Researcher: A phenylalanine on a target helix lies among several nanobody side chains in the starting model. The target is a Tox-URI2 domain-containing protein from Saprospirales, possibly just one domain of it.

Target sequence: MKDHGNSNRNKKPHHLYEIRDSLDDDVFKYGISHGPVDKDGYSNRMRIQVDFLNLGVKWLRFFGRIILFDIPGRKEAKRIEREHIRKHREAHGHNPRGNIKD

Starting nanobody: QVQLVESGGGSVQAGGSLRLSCAASGSTSSIYAMGWFRQAPGKEREGVAALFTDDDDTYYANSVKGRFTVSLDNAKNTVYLQMNSLKPEDTALYYCAALLKSRGPVTFSSGKAYWGQGTQVTVSA

A model of the two together, with the target as the first chain:
Amino acid sequence: MKDHGNSNRNKKPHHLYEIRDSLDDDVFKYGISHGPVDKDGYSNRMRIQVDFLNLGVKWLRFFGRIILFDIPGRKEAKRIEREHIRKHREAHGHNPRGNIKD
Amino acid sequence: QVQLVESGGGSVQAGGSLRLSCAASGSTSSIYAMGWFRQAPGKEREGVAALFTDDDDTYYANSVKGRFTVSLDNAKNTVYLQMNSLKPEDTALYYCAALLKSRGPVTFSSGKAYWGQGTQVTVSA
Repeated sequence: MKDHGNSNRNKKPHHLYEIRDSLDDDVFKYGISHGPVDKDGYSNRMRIQVDFLNLGVKWLRFFGRIILFDIPGRKEAKRIEREHIRKHREAHGHNPRGNIKD
Repeated sequence: QVQLVESGGGSVQAGGSLRLSCAASGSTSSIYAMGWFRQAPGKEREGVAALFTDDDDTYYANSVKGRFTVSLDNAKNTVYLQMNSLKPEDTALYYCAALLKSRGPVTFSSGKAYWGQGTQVTVSA
């Protein structure tokens, strides 16, 4: 299996994305990634996660959206991701369903 | 070109535990997601647990959250599903699947994934 720079020492620009569940119009999962964003608005990590989720339900139920671009380094990106998860938990009484870890 | 071989299925009483294994071979460095799916007779296949190899994020279906744990042994290219507090409704054929980096639009096609042959889990009341 492959590790694509998931260390807090990674200084490349990151983006924060969400995966949304179209059935309940809510955030399923927040995530961060680095590397190029394709013309359709997906990076590799986003695309793989969305494809895997949709595979499990056999239709295009889940979709991804980038919320923030050009976050400096993984450490800052993780901090912002945790803040979004926290705000979701405060609003809903639980984390997003796809964010078991902070 | 990835091959997946599941093992660890069997019969167990309700409340029991089983550990499933999925050994990957071939182009394993290209795997970005692995996970477990299950299908009971007469039902649609459903996702059970997923692990994304490049960030160690995990996902669980609500029906198994807190009871099942997915994990990865990178050295062995093996994904495990630890199933605790098993219930009769967990009875199903369990499949391992892997996704590699792919091009093209987002999809739900099973043809994008590599699949194991499945391992049966049967939970008696």

How should I read the results?

Modeller: All structures and outcomes are computed, and none is confirmed by experiment. Numbering runs sequentially along each chain, with no antibody scheme. That phenylalanine is target F52, surrounded by binder A33, F37, A50, A97, L99 and the binder's own F52. Every mutation is in the binder, and each candidate builds on, and is compared with, the best design so far.

Researcher: Does A33V/V106T weaken or strengthen the grip?

Modeller: It is predicted to weaken it, and the binder's placement becomes uncertain. Before, A33 in CDR1 rests against target F52, and V106 in CDR3 against target Y42 and V50. Valine may crowd the first site, or threonine may be too polar for the second.

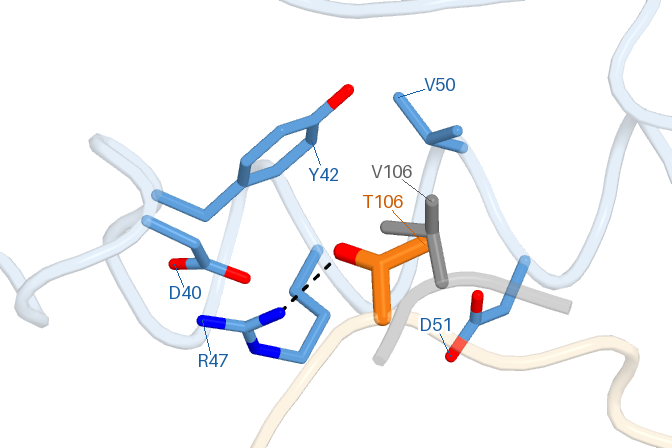
V106T beside target Y42 and V50, with the old side chain gray, the new one orange and target residues blue. Only one of the repeated predictions is pictured each time, with dashes for its possible hydrogen bonds; the description keeps to bonds found in a majority of the models.

Researcher: Does K112Y reduce the hold?

Modeller: Yes, the predicted hold falls sharply, with no reliable pose. K112 in CDR3 has no steady target contact in the starting model, so its contacts don't explain the loss.

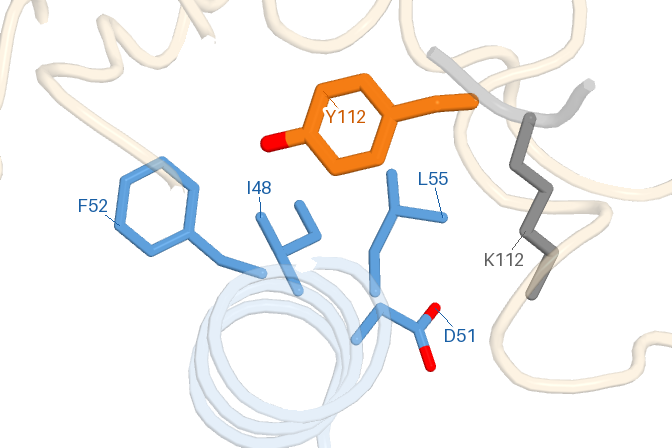
K112Y with target I48, D51, F52 and L55.

Researcher: Does M34F/D56N damage the interface?

Modeller: Yes, predicted binding suffers and the pose is unsettled. M34 in CDR1 only grazes target F52, as D56 in CDR2 does target K101. A ring might disturb the nanobody's core, or the lost charge might matter.

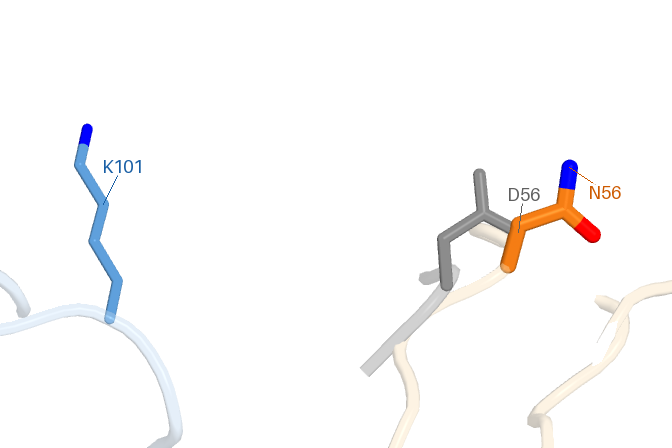
D56N near target K101.

Researcher: Is binding gained or reduced with L99M?

Modeller: Gained, in the prediction, making this the best design so far. Methionine keeps this CDR3 position's contacts with target I48, D51 and F52. Elsewhere, binder E44 meets target K58, binder F52 reaches target L53, and binder D55 forms a salt bridge with target K29. The flexible, unbranched side chain may let the surfaces settle together.

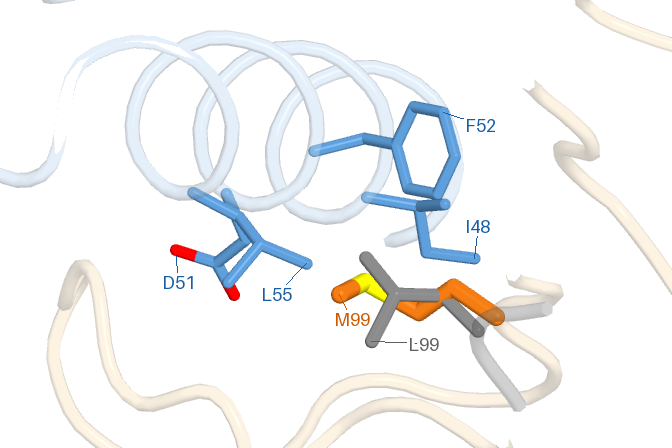
L99M among target I48, D51, F52 and L55.

Researcher: What does G104Q/K112Y do to the grip?

Modeller: It greatly weakens the predicted grip, leaving no dependable pose. In the best design so far, the backbone of G104 in CDR3 hydrogen-bonds to target R47, and binder K112 now pairs with target D51. Tyrosine cannot make that salt bridge, and its large loss when tried alone makes it the likelier cause.

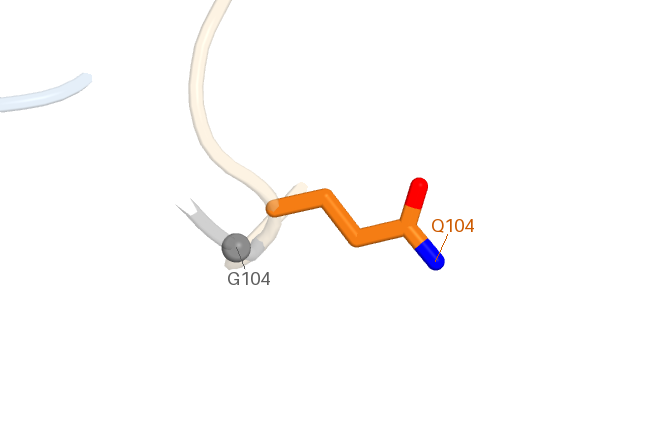
G104Q, with no target residue close enough to draw.

Researcher: Is the hold reduced by F52R/D56Y?

Modeller: Yes, the modelled hold is reduced and the binder sits differently. Its F52, in CDR2, lies against target Q49, F52 and L53, whereas the arginine meets target N44. Tyrosine loses D56's faint contacts with target K2 and K101. Replacing a ring with a charge in a greasy patch plausibly drives the move.

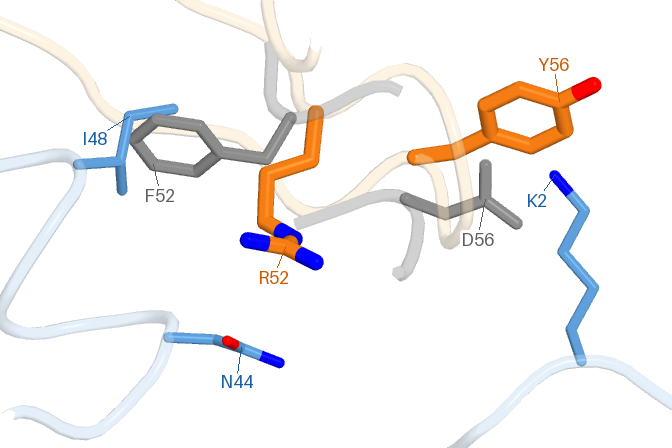
F52R/D56Y with target K2, N44 and I48, the old binder overlaid on the new pose.

Researcher: Does T53I/F108R harm the interface?

Modeller: Yes, predicted binding suffers badly, and no pose is trustworthy. T53 in CDR2 touches target M1, while F108 in CDR3 nestles among target N54, K58, W59 and L60. Arginine probably suits that partly hydrophobic, already positive pocket poorly, though neither mutation is isolated.

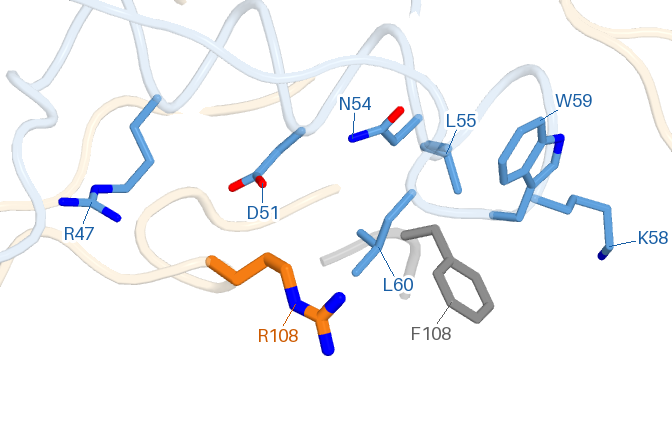
F108R overlaid on the earlier pose, near target N54, K58, W59 and L60.

Researcher: Do we gain or lose binding with Y59D/A98I?

Modeller: We lose a great deal in the model, which cannot place the binder with confidence. Y59 in CDR2 covers target F28 and L53, a nonpolar surface ill suited to a short, charged aspartate. A98 in CDR3 just brushes target F52, but isoleucine's bulk could also contribute.

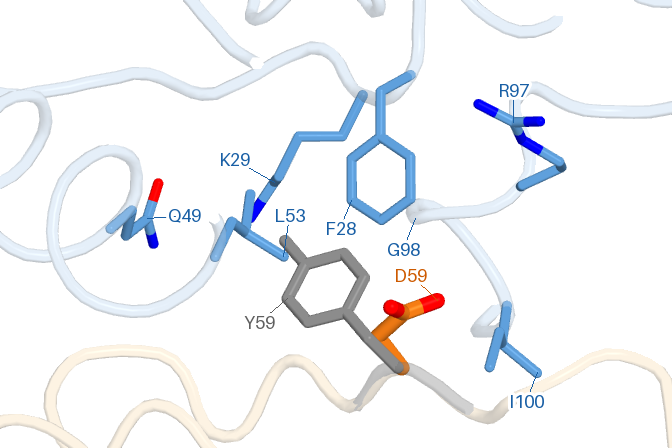
Y59D near target F28 and L53.

Researcher: Is the grip weaker or stronger with A33E/D57S?

Modeller: Much weaker, by prediction, with the pose in doubt. Glutamate would put a charge where binder A33 meets target F52, and serine removes the salt bridge from D57 in CDR2 to target K29. Either could be costly.

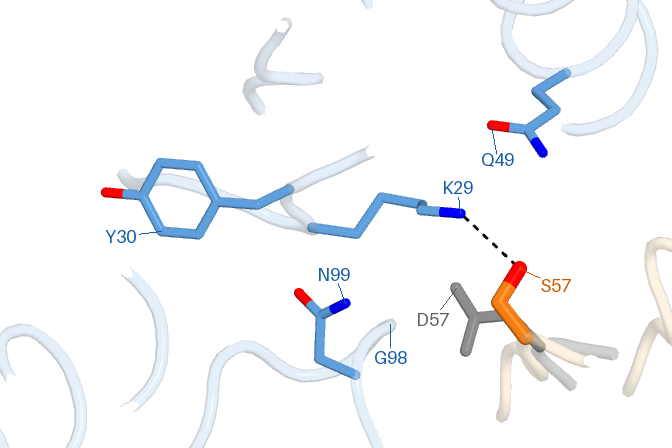
D57S near target K29 and N99.

Researcher: Does V106W/S109V loosen the hold?

Modeller: Yes, the computed hold drops steeply, without a settled pose. Tryptophan may be too large for binder V106's place against target Y42 and V50. S109, also in CDR3, only skims target L55, though its mutation cannot be cleared.

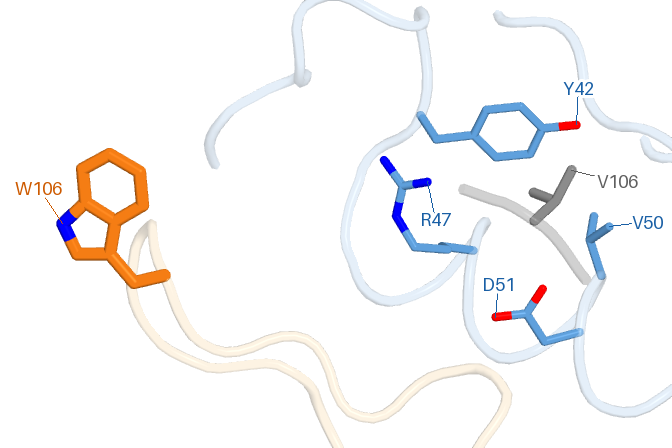
V106W overlaid on the earlier pose, beside target Y42 and V50.

Researcher: Is the interface damaged by Y32N/D55F?

Modeller: Yes, binding is expected to suffer. At CDR1 position 32, asparagine keeps the contact with target I48 but drops target H4. In CDR2, phenylalanine loses D55's salt bridge to target K29 and hydrogen bond to target Q49, and finds no steady partner. Binder E44 and D54 also lose contacts. The missing polar bonds are a likely cause.

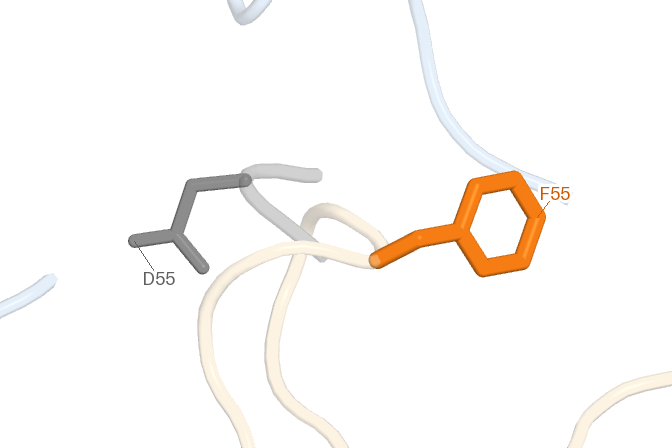
D55F, with the old binder overlaid on the new pose and no target residue close enough to draw.

Researcher: Is binding gained or reduced with M34K/S102F?

Modeller: Greatly reduced in the prediction, and the pose shifts. S102 in CDR3 fits against target R47 and I48 and hydrogen-bonds to target D51, while phenylalanine merely grazes target N44. Binder position 34 trades target M1 for a faint touch on target F52. New contacts with target L55 apparently cannot offset the losses, which include the backbone bond between binder G47 and target G56.

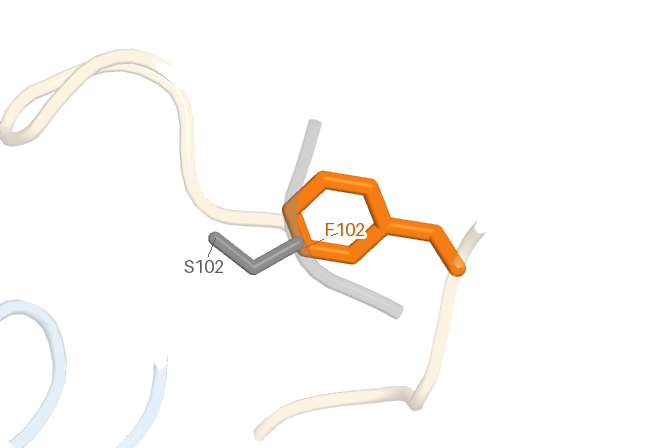
S102F, with the old binder overlaid on the new pose and no target residue close enough to draw.

Researcher: Does D54S/T58L weaken or strengthen the grip?

Modeller: It strengthens the predicted grip and becomes the best design so far. In CDR2, S54 gives up aspartate's salt bridge to target R45 but hydrogen-bonds to that arginine through both side chain and backbone. Binder I31 and Y32 gain hydrogen bonds to target H4 and N44, respectively. L58, like the threonine, only brushes the target loop around I100. The smaller serine may allow a closer fit, but the credit cannot be divided.

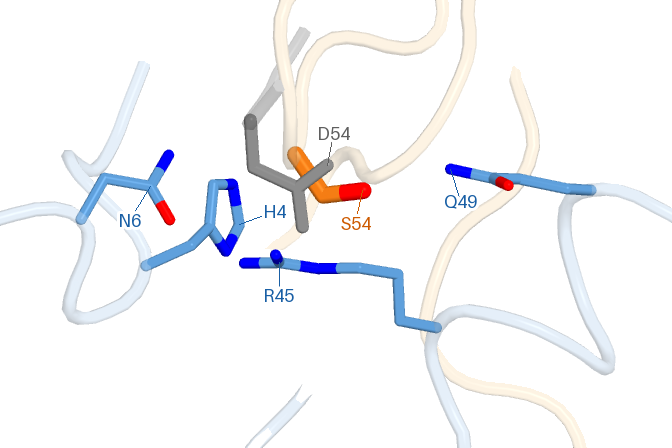
D54S with target H4, N6, R45 and Q49.

Researcher: Does L58K/P105N reduce the hold?

Modeller: Yes, the predicted hold is far poorer and the placement unreliable. Both original residues touch the target only lightly, L58 around target I100 and P105 at target D40 and R47, so contacts explain little. Losing proline could loosen CDR3.

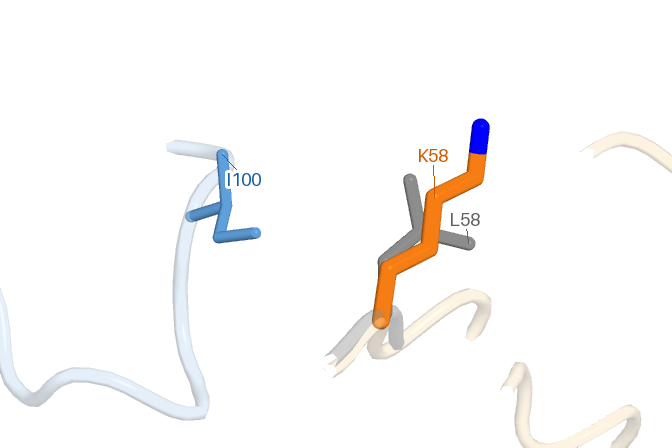
L58K overlaid on the earlier pose, near target I100.

Researcher: Does Y32E/L58K damage the interface?

Modeller: No, it likely benefits binding in the model, and it is now the best design so far. Glutamate gives up tyrosine's contacts with target H4 and N44, keeps target I48, and forms a salt bridge with target R45. Binder K58 hydrogen-bonds to the backbone of target I100 and K101 and lies against target D102, while binder D57 gains a salt bridge to target K101. Since lysine is tolerated here, P105N looks the likelier cause of the previous loss.

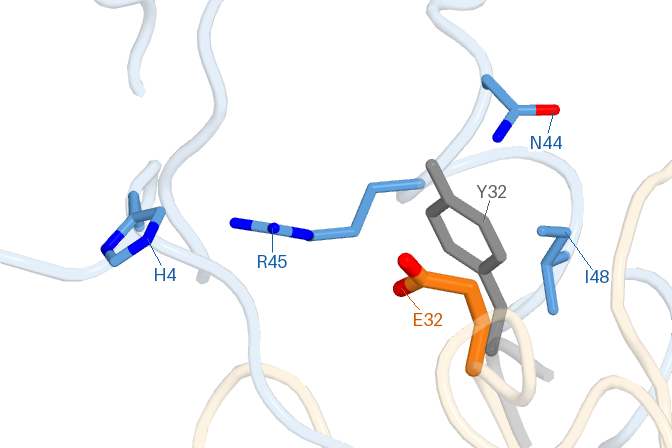
Y32E with target H4, N44, R45 and I48.

Researcher: Is binding gained or reduced with K58T?

Modeller: Neither; predicted binding is about the same, so the lysine stays. Threonine loses the bonds to target I100 and K101 and only skims that loop, while binder S54 and N74 gain hydrogen bonds elsewhere. Lysine's contacts seem dispensable, hinting that Y32E matters more in the preceding gain.

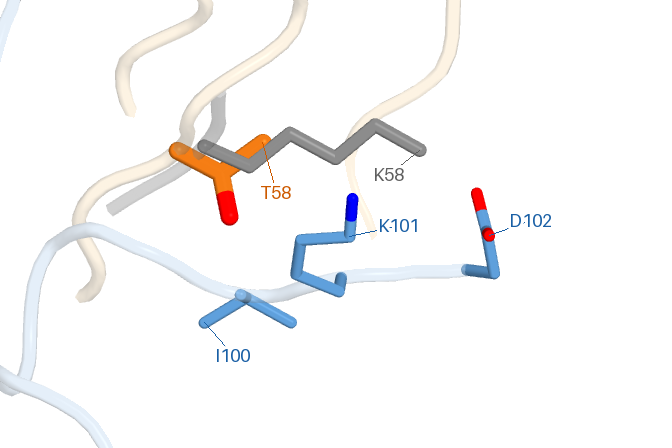
K58T near target I100, K101 and D102.

Researcher: How does S29T/L100R affect the grip?

Modeller: The predicted grip is essentially unchanged, and neither mutation is kept. CDR1 position 29 has no steady partner either way. In CDR3, arginine brushes target N44 and I48, where leucine brushes only the latter. Both positions seem peripheral.

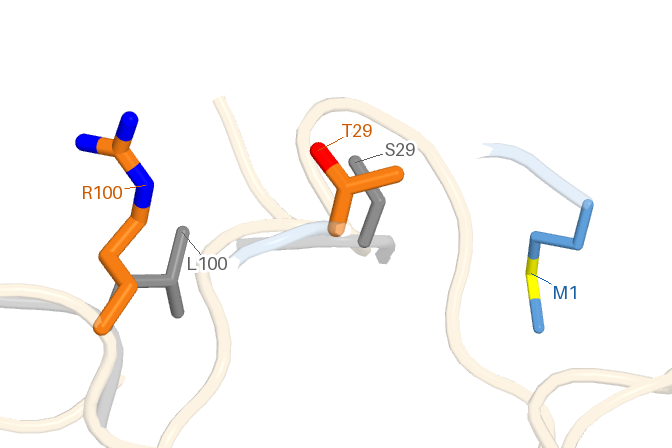
S29T/L100R, with target M1 drawn.

Researcher: Does G104L/S109N reduce the hold?

Modeller: Yes, the modelled hold is reduced. Leucine keeps the backbone bond to target R47, and asparagine still grazes target L55. Despite some new contacts elsewhere, binder E32 loses its salt bridge to target R45, and binder S102 leaves target R47 and I48. Replacing glycine may subtly reshape CDR3.

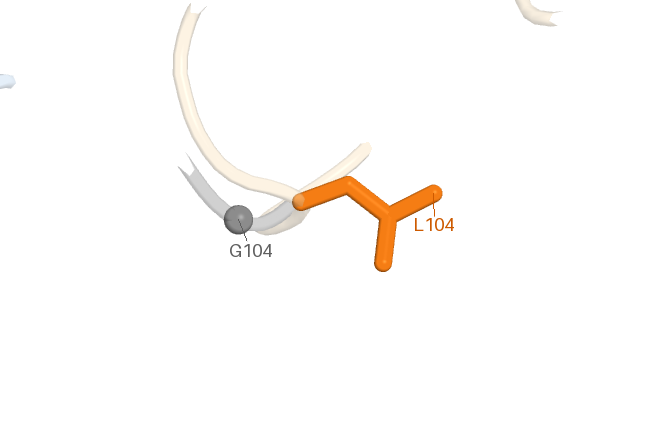
G104L, with no target residue close enough to draw.

Researcher: Which design is best overall?

Modeller: The one carrying Y32E/D54S/T58K/L99M. Its predicted binding is far better than the starting nanobody's, and its interface is modelled with confidence.

Final sequence: QVQLVESGGGSVQAGGSLRLSCAASGSTSSIEAMGWFRQAPGKEREGVAALFTSDDDKYYANSVKGRFTVSLDNAKNTVYLQMNSLKPEDTALYYCAAMLKSRGPVTFSSGKAYWGQGTQVTVSA

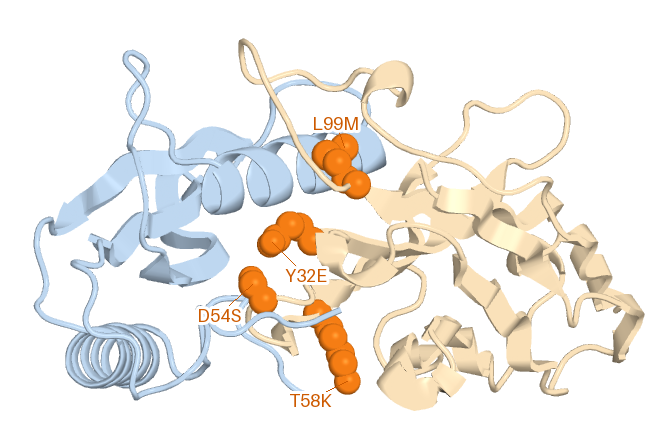
The final complex, with the target pale blue, the binder pale orange and side chains that differ from the start as orange spheres.

Researcher: What does this target want from a binder?

Modeller: The predictions favor a nonpolar surround for target F52 and its helix, with small A33, aromatic F37 and F52, and flexible M99 on the binder. They also favor binder Y59 against target F28 and L53, compact V106 against target Y42 and V50, and F108 beside target W59 and L60.

Around that core, they favor matched polar partners. Binder E32 and S54 meet target R45, the acidic D55 and D57 meet target K29, and S102, the T107 backbone and K112 meet target D51. Binder positions 29, 58 and 100 look more forgiving.

They disfavor charges in the nonpolar patches, bulky rings in place of those polar partners, and replacing G104 or P105 in CDR3. Most of these warnings rest on paired mutations, so they are inferences; only K112Y shows a predicted loss on its own.